The target was an ASCH domain-containing protein with this sequence: MLSERYTVSLFGIDSKYYTNEYVAYLWEQSANSEYENSGIFVTALIDINRLVCGEIRGCVLGETAHVITSTRNPAEVQSEEEYYTAFINVVSEVRQRIGNPNMTLIIERVEFYFFTQP

The starting nanobody, numbered sequentially along its chain, was: QLQLVETGGGLVKPGGSLRLSCVVSGFTVRVYRMAWVRQAPGKELEWVSDINATLYLIYYADSVKGRFTISTDNAKNTLYLQMSSLKPEDTAVYYCARVSVFRSDEYDYWGQGTQVTVSS

Here is the predicted structure of the unmutated complex.
């Protein structure tokens, strides 16, 4: 089944304060609000990674990246456009709450498969 | 039904100003990368400017930077292009378009265009 994967990286955020658990909480609050408005829940996998981008080359993004991955389940949400809109709403609200850090967004076309427990 | 409708074109003297509007229905302007693209007589399409208001991204072609301002009015679901210090080489049909999420040089939807003529 054809779908899309969205990968956001938020750079240089204090990971002692913005823990995996706290960012998940912020995400869930925003995703719940979006679900109430559009009927679409924007899922997320949230990881905190060490960033190596080269101080020697003048990189000022800091030492960490909060990486958030969301994939549209085409069995739940058929509309690419509706999911994209919901995703942008959620990520922009969470980004604002964290102080609008530098951000990258990668969007990929993917083959999606979900294997339920037998 | 998706629809993009440009208005505000016309005839103006060099050094003058115009404001183009693009009223959009069928999708939310502020979450997409929305562009102005122009075509001068006998020339290929030229990207002018684009904006994603929700992500705070605004870009301009070098030829218009400092003279043109792109913006949105989210309550009216409308894209604008404020043009000032207009030159004869700005003469073109101006199109409002939605940029593809996957390819920055592709457009999903287009308006019908509005003619801008800069002539003394």

The structures and binding effects described here, however plausible, were computed rather than measured.

Let's talk about the binder mutation Y32L. It was predicted to hurt binding severely. In the starting design, Y32 in CDR1 rested against Y84 on a target helix, and with leucine there the nanobody could not be placed reliably. Leucine is hydrophobic but lacks a flat ring, which suggested that shape mattered here. The starting design was kept.

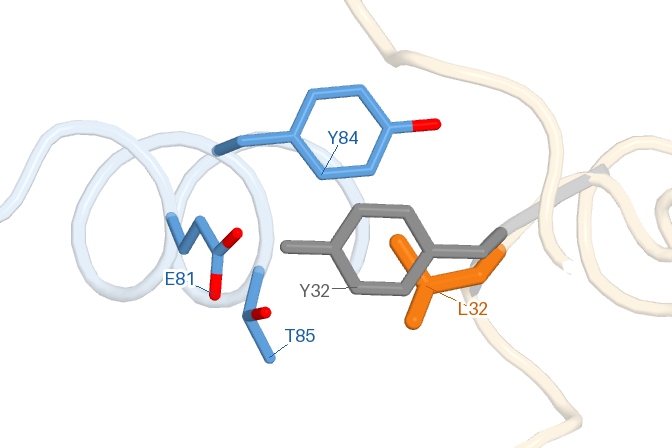
Y32L is shown with the old side chain in gray, the new one in orange and target residues E81, Y84 and T85 in blue. Dashes in these pictures mark polar contacts in a single prediction; some don't hold up in repeat predictions, and the text doesn't count them.

The model's output for F102R was greatly impaired binding. F102 in CDR3 had lain against target residues E4, E80, I107 and R109, whereas the mutant had no dependable bound pose. Despite the nearby glutamates, arginine probably suited this patch poorly, because it removed an aromatic surface and brought positive charge toward the target's R109.

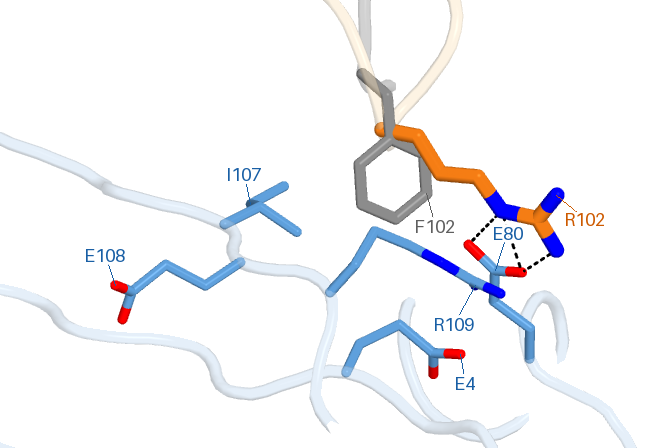
F102R is shown among target residues E4, E80, I107 and R109.

Under Y32V/V101W, the predicted interface became much weaker. Both original residues had touched target Y84, and V101 in CDR3 also reached target I107. No convincing complex remained. Losing the ring at 32, crowding at 101 or both could have been responsible.

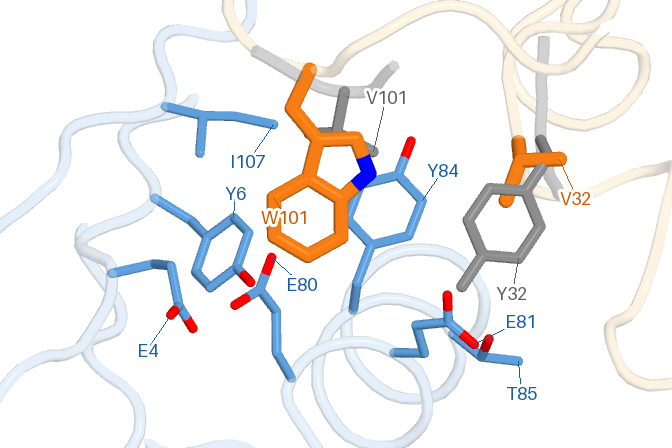
Y32V/V101W is shown near target residues E80, E81, Y84 and I107.

As a result of Y32A, much of the predicted affinity was lost, and the binding pose became uncertain. Alanine's methyl group presumably could not cover target Y84 as tyrosine had. Together with Y32L, this suggested that an aliphatic side chain, small or large, was a poor substitute for the ring.

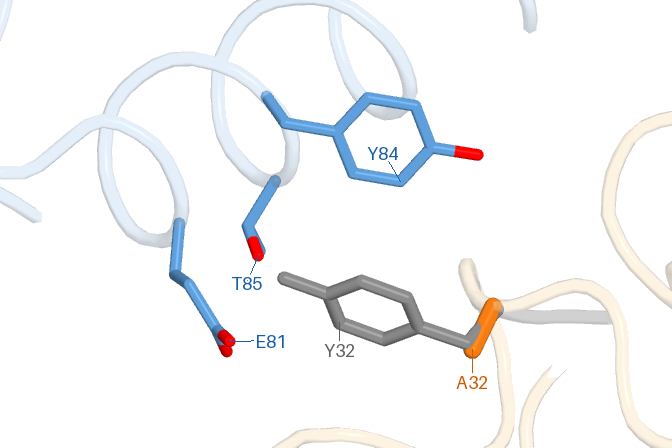
Y32A is shown beside target residues E81, Y84 and T85.

When the binder underwent V101M, its complex was expected to form about as readily. Methionine preserved valine's contacts with target Y84 and I107 and extended to target E80. The site seemed to accommodate a longer, flexible chain without rewarding it, so valine stayed.

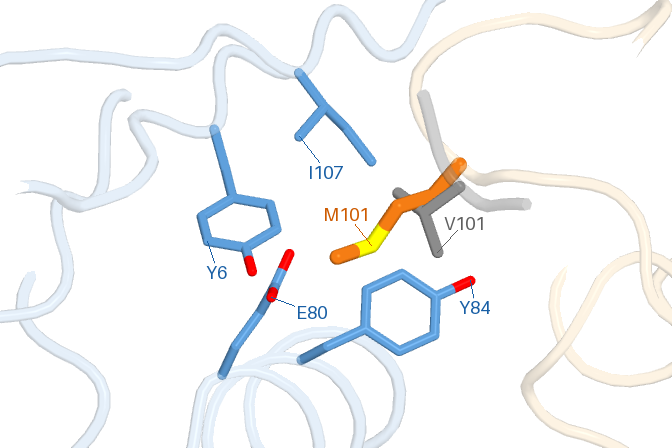
V101M is shown with target residues Y6, E80, Y84 and I107.

Let's talk about Y32H. It left predicted binding essentially unchanged. Histidine still leaned on target Y84 and added a hydrogen bond to target E81. Its success in standing in for tyrosine supported the idea that a flat ring was the useful feature. The new bond brought no clear advantage, and Y32 was retained.

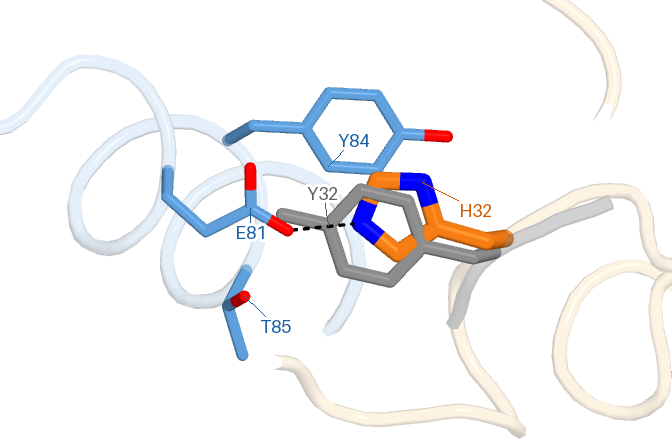
Y32H is shown next to target residues E81, Y84 and T85.

For Y56L, the model reported improved binding. Y56 in CDR2 had only grazed target R95, Q96 and N100, and leucine likewise just brushed R95 and N100. These faint contacts did not explain the gain, although a smaller side chain may have fitted this edge more easily. The mutant became the best design so far.

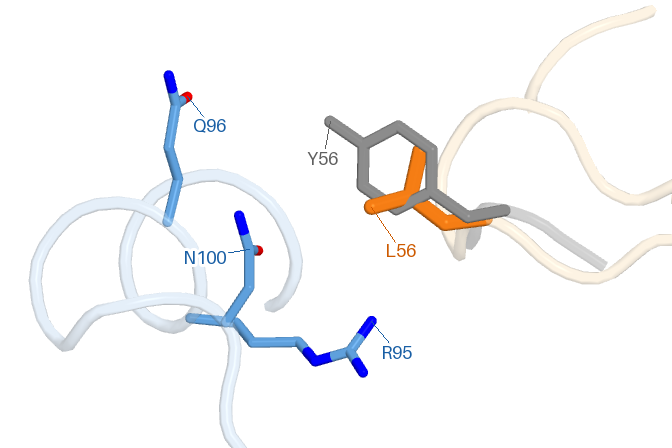
Y56L is shown near target residues R95, Q96 and N100.

With T54N/R98P added to that design, the modelled interface became far weaker and no trustworthy pose emerged. T54 in CDR2 had touched target I88, while R98 in CDR3 had formed a salt bridge with target E81. Proline cannot supply that charge and may also have distorted the loop, but its effect could not be separated from that of asparagine. Neither mutation was kept.

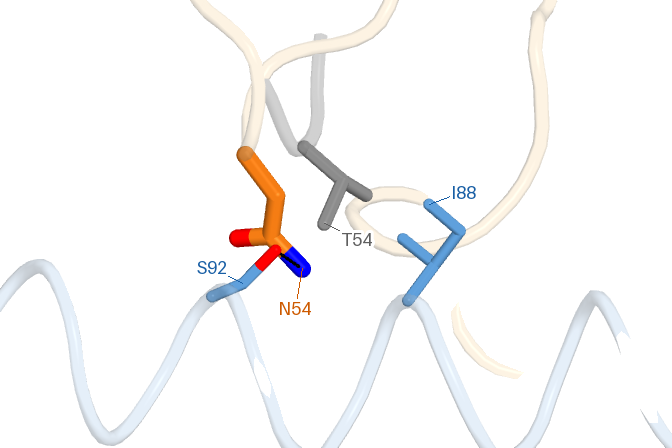
T54N is shown with target residues I88 and S92.

As a result of N52W, a great deal of predicted affinity was gained. N52 in CDR2 had scarcely reached target Y84. Tryptophan pressed against that residue, hydrogen-bonded to it and also met L105 on a target strand, so its large ring probably filled space that asparagine had left open. Elsewhere, binder L55 gained contact with target S92 and binder F102 with target E108, while R30 in CDR1 lost its hydrogen bond to target N89. N52W was carried forward with Y56L.

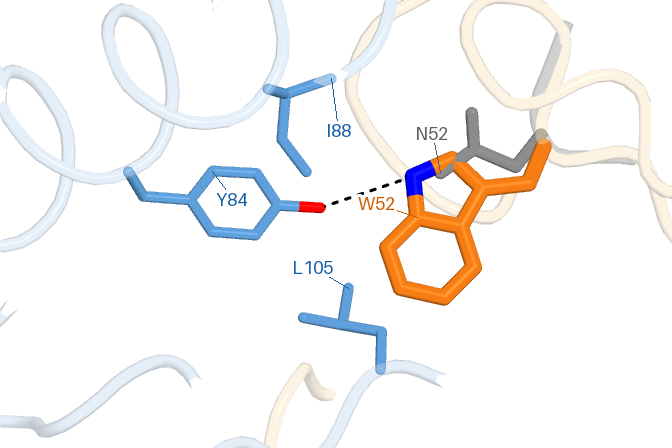
N52W is shown among target residues Y84, I88 and L105.

When the binder then underwent T54A/F102Y, its complex was predicted to form more readily. Alanine only skimmed target I88 and S92, giving up threonine's closer contact with I88. Tyrosine stayed against target I107 and R109, lost contact with target E4 and E108, and formed a hydrogen bond to target E80, a natural partner for its hydroxyl.

Binder R30 also gained hydrogen bonds to target N89 and S92, whereas binder W52 lost its hold on target Y84 and binder L55 its contact with target I88. Amid these shifts, neither mutation could be credited alone. Both entered the best design so far.

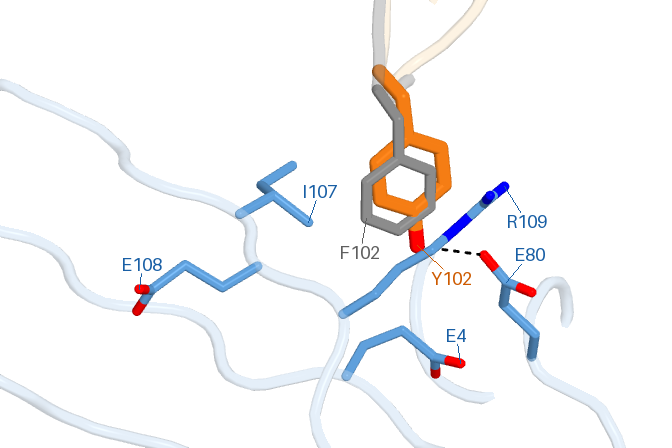
F102Y is shown with target residues E4, E80, I107, E108 and R109.

Let's talk about W52L. It hurt binding in the model. Tryptophan had rested on target L105, but leucine lost that contact and made only a glancing approach to target Y84. Hydrophobic character alone was apparently insufficient without the reach of the larger ring, and W52 stayed.

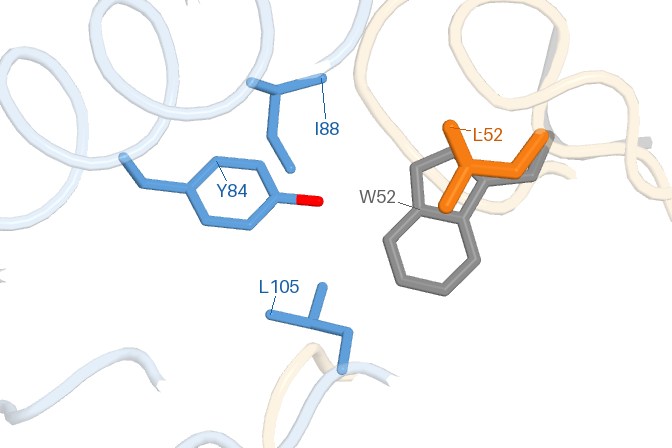
W52L is shown near target residues Y84, I88 and L105.

The model's output for V31G was impaired binding. V31 in CDR1 had made a backbone hydrogen bond to target Y84 while nestling against Y84, T85 and I88 on the same helix. Glycine preserved the bond but none of the packing, which suggested that valine's side chain made a contribution of its own.

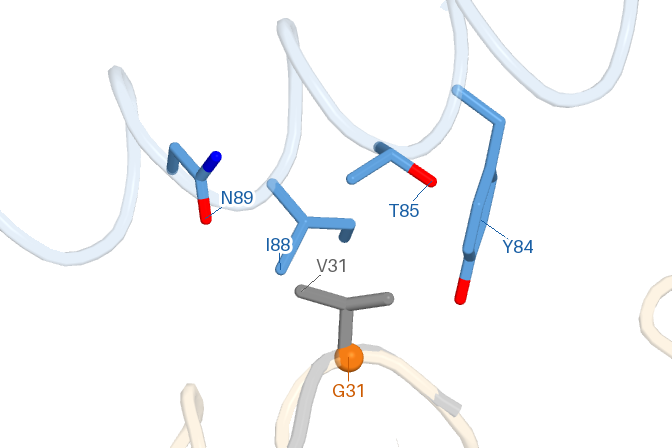
V31G is shown beside target residues Y84, T85, I88 and N89.

Under W52I/L55Y, the computed interface became much weaker. W52 had contacted target L105, and L55 in CDR2 had lain against target S92 and M103, with a backbone hydrogen bond to target R95. The mutant could not be positioned with confidence. Shrinking residue 52 plausibly cost something, as with W52L, and tyrosine may have crowded position 55, but their shares were unresolved.

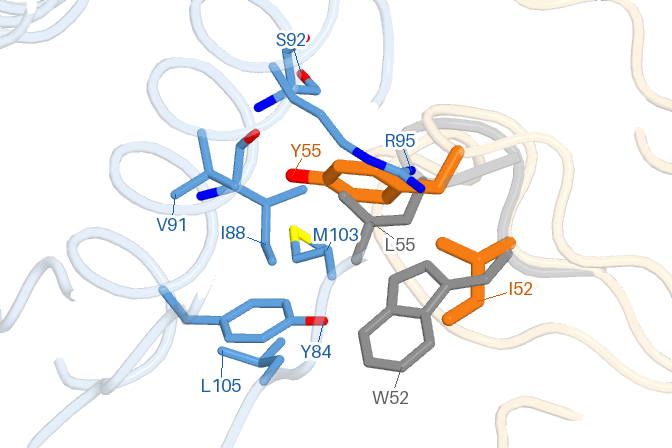
W52I/L55Y is laid onto the earlier design's pose, with target residues Y84, I88, S92, R95, M103 and L105.

As a result of Y32F, predicted affinity was neither clearly gained nor lost. Phenylalanine maintained the contact with target Y84 and also touched target E81, while binder W52 recovered its hydrogen bond to target Y84. Tyrosine's hydroxyl therefore appeared dispensable as long as the ring remained. The best design so far was unchanged.

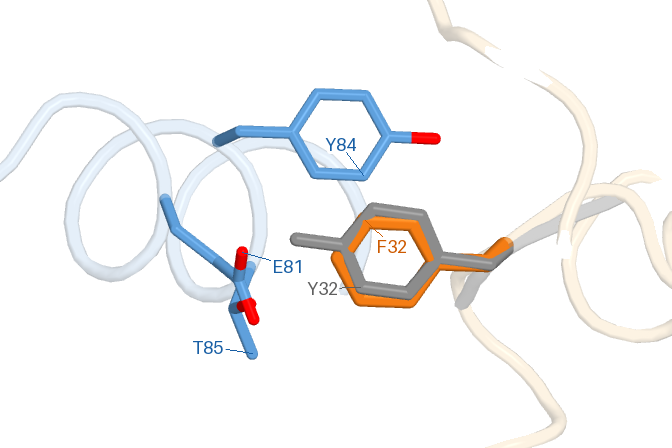
Y32F is shown with target residues E81, Y84 and T85.

When the binder underwent Y32I/L55I, its complex was expected to form less readily. I32 still touched target Y84. I55 retained the backbone hydrogen bond to target R95 and the contact with target M103, but no longer lay against target S92. The decline was consistent with a preference for a ring at 32, although the altered branching at 55 could also have contributed.

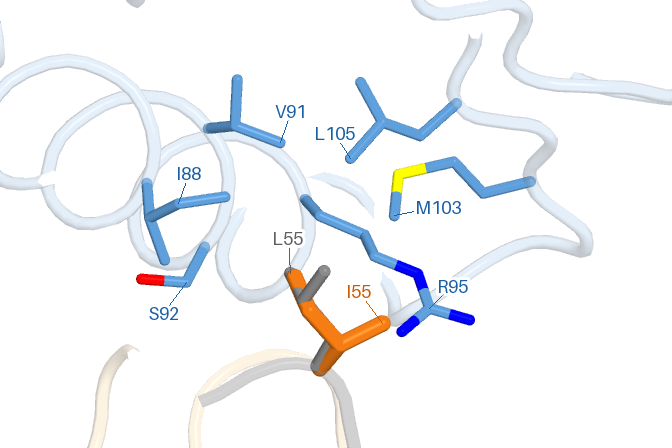
L55I is shown among target residues I88, S92, R95 and M103.

Let's talk about V101I. It made no appreciable difference to predicted binding. Isoleucine met target Y84 and I107 just as valine had, and the hydrogen bond from binder W52 to target Y84 reappeared. As with methionine, a somewhat larger aliphatic side chain seemed to fit without adding anything, so V101 was kept.

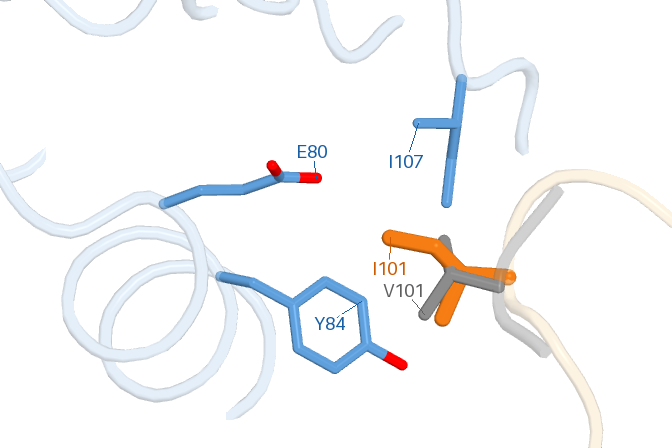
V101I is shown near target residues E80, Y84 and I107.

For V31F, the model reported impaired binding. Phenylalanine kept the backbone hydrogen bond to target Y84 and the contacts with target T85 and I88, but its packing shifted from target Y84 to N89. Binder R30 lost its hydrogen bond to target S92, while binder Y32, W52 and L55 gained contacts with target T85, Y84 and I88, respectively. Those additions did not compensate, perhaps because the bulky ring disturbed how CDR1 sat on the helix.

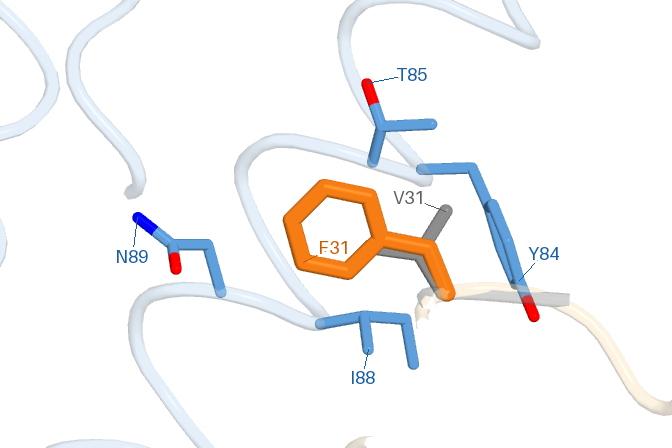
V31F is shown with target residues Y84, T85, I88 and N89.

Under V101F, the predicted interface became weaker. Phenylalanine touched target Y84 and I107, as valine had, and binder W52 regained both packing and a hydrogen bond with target Y84, so the contacts offered no explanation. Because methionine and isoleucine had been tolerated, a rigid aromatic ring may have been too bulky here, a reading also compatible with Y32V/V101W.

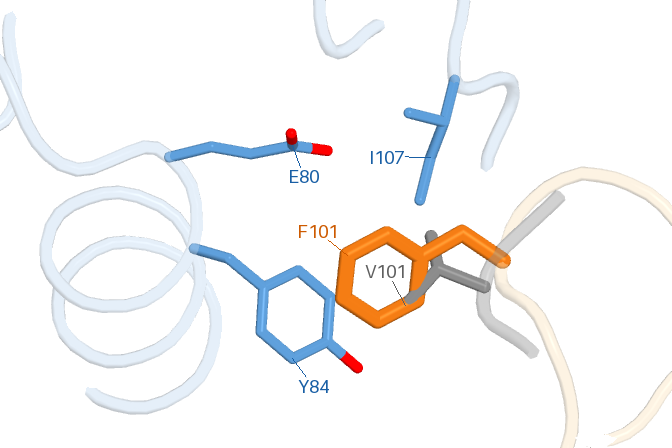
V101F is shown beside target residues E80, Y84 and I107.

As a result of Y32H, now made in the best design so far, predicted affinity stayed about level. Histidine again preserved the contact with target Y84 and hydrogen-bonded to target E81, and binder W52 regained its bond to target Y84. The tolerance for histidine had thus survived the changes in CDR2 and CDR3. Tyrosine was retained.

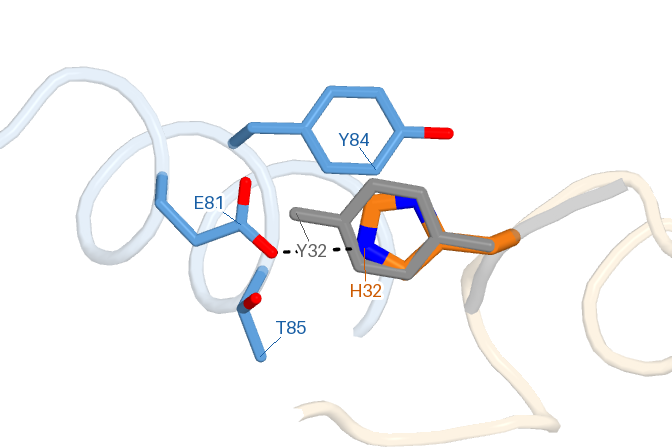
Y32H is shown among target residues E81, Y84 and T85.

The best design overall carried N52W/T54A/Y56L/F102Y. Its interface was modelled with confidence, and it was predicted to bind far better than the starting nanobody. Its sequence was: QLQLVETGGGLVKPGGSLRLSCVVSGFTVRVYRMAWVRQAPGKELEWVSDIWAALLLIYYADSVKGRFTISTDNAKNTLYLQMSSLKPEDTAVYYCARVSVYRSDEYDYWGQGTQVTVSS

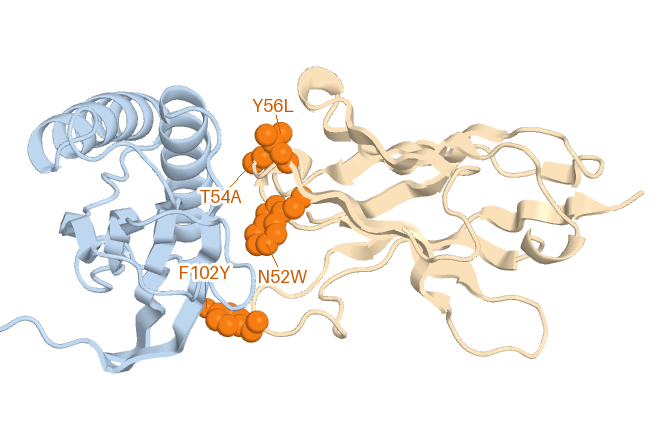
The whole final complex is shown with the target in pale blue, the binder in pale orange and the side chains of N52W/T54A/Y56L/F102Y as orange spheres.

The predictions favored a binder that covered the target helix around Y84 and I88 together with the strand residues M103, L105 and I107. Around target Y84, they preferred a compact valine at binder position 31, a flat ring at 32 (tyrosine, phenylalanine or histidine) and a nonaromatic hydrophobic residue at 101 (valine, isoleucine or methionine). In CDR2, tryptophan at 52 reached target L105 and gave the largest gain, leucine at 55 lay against target S92 and M103, and leucine outperformed tyrosine at 56, beside target N100. Tyrosine at 102, favored jointly with alanine at 54, offered a ring to target I107 and R109 and a hydrogen bond to target E80. Binder R98 paired with target E81, and binder R30 with target N89 and S92, although neither arginine was tested alone.

The predictions disfavored aliphatic residues at binder position 32, glycine or phenylalanine at 31, smaller replacements for tryptophan at 52, aromatic bulk at 101 and arginine at 102, along with the pairs T54N/R98P and W52I/L55Y. Extra contacts alone often brought no predicted benefit, and this target appeared chiefly to reward side chains of a fitting size and shape.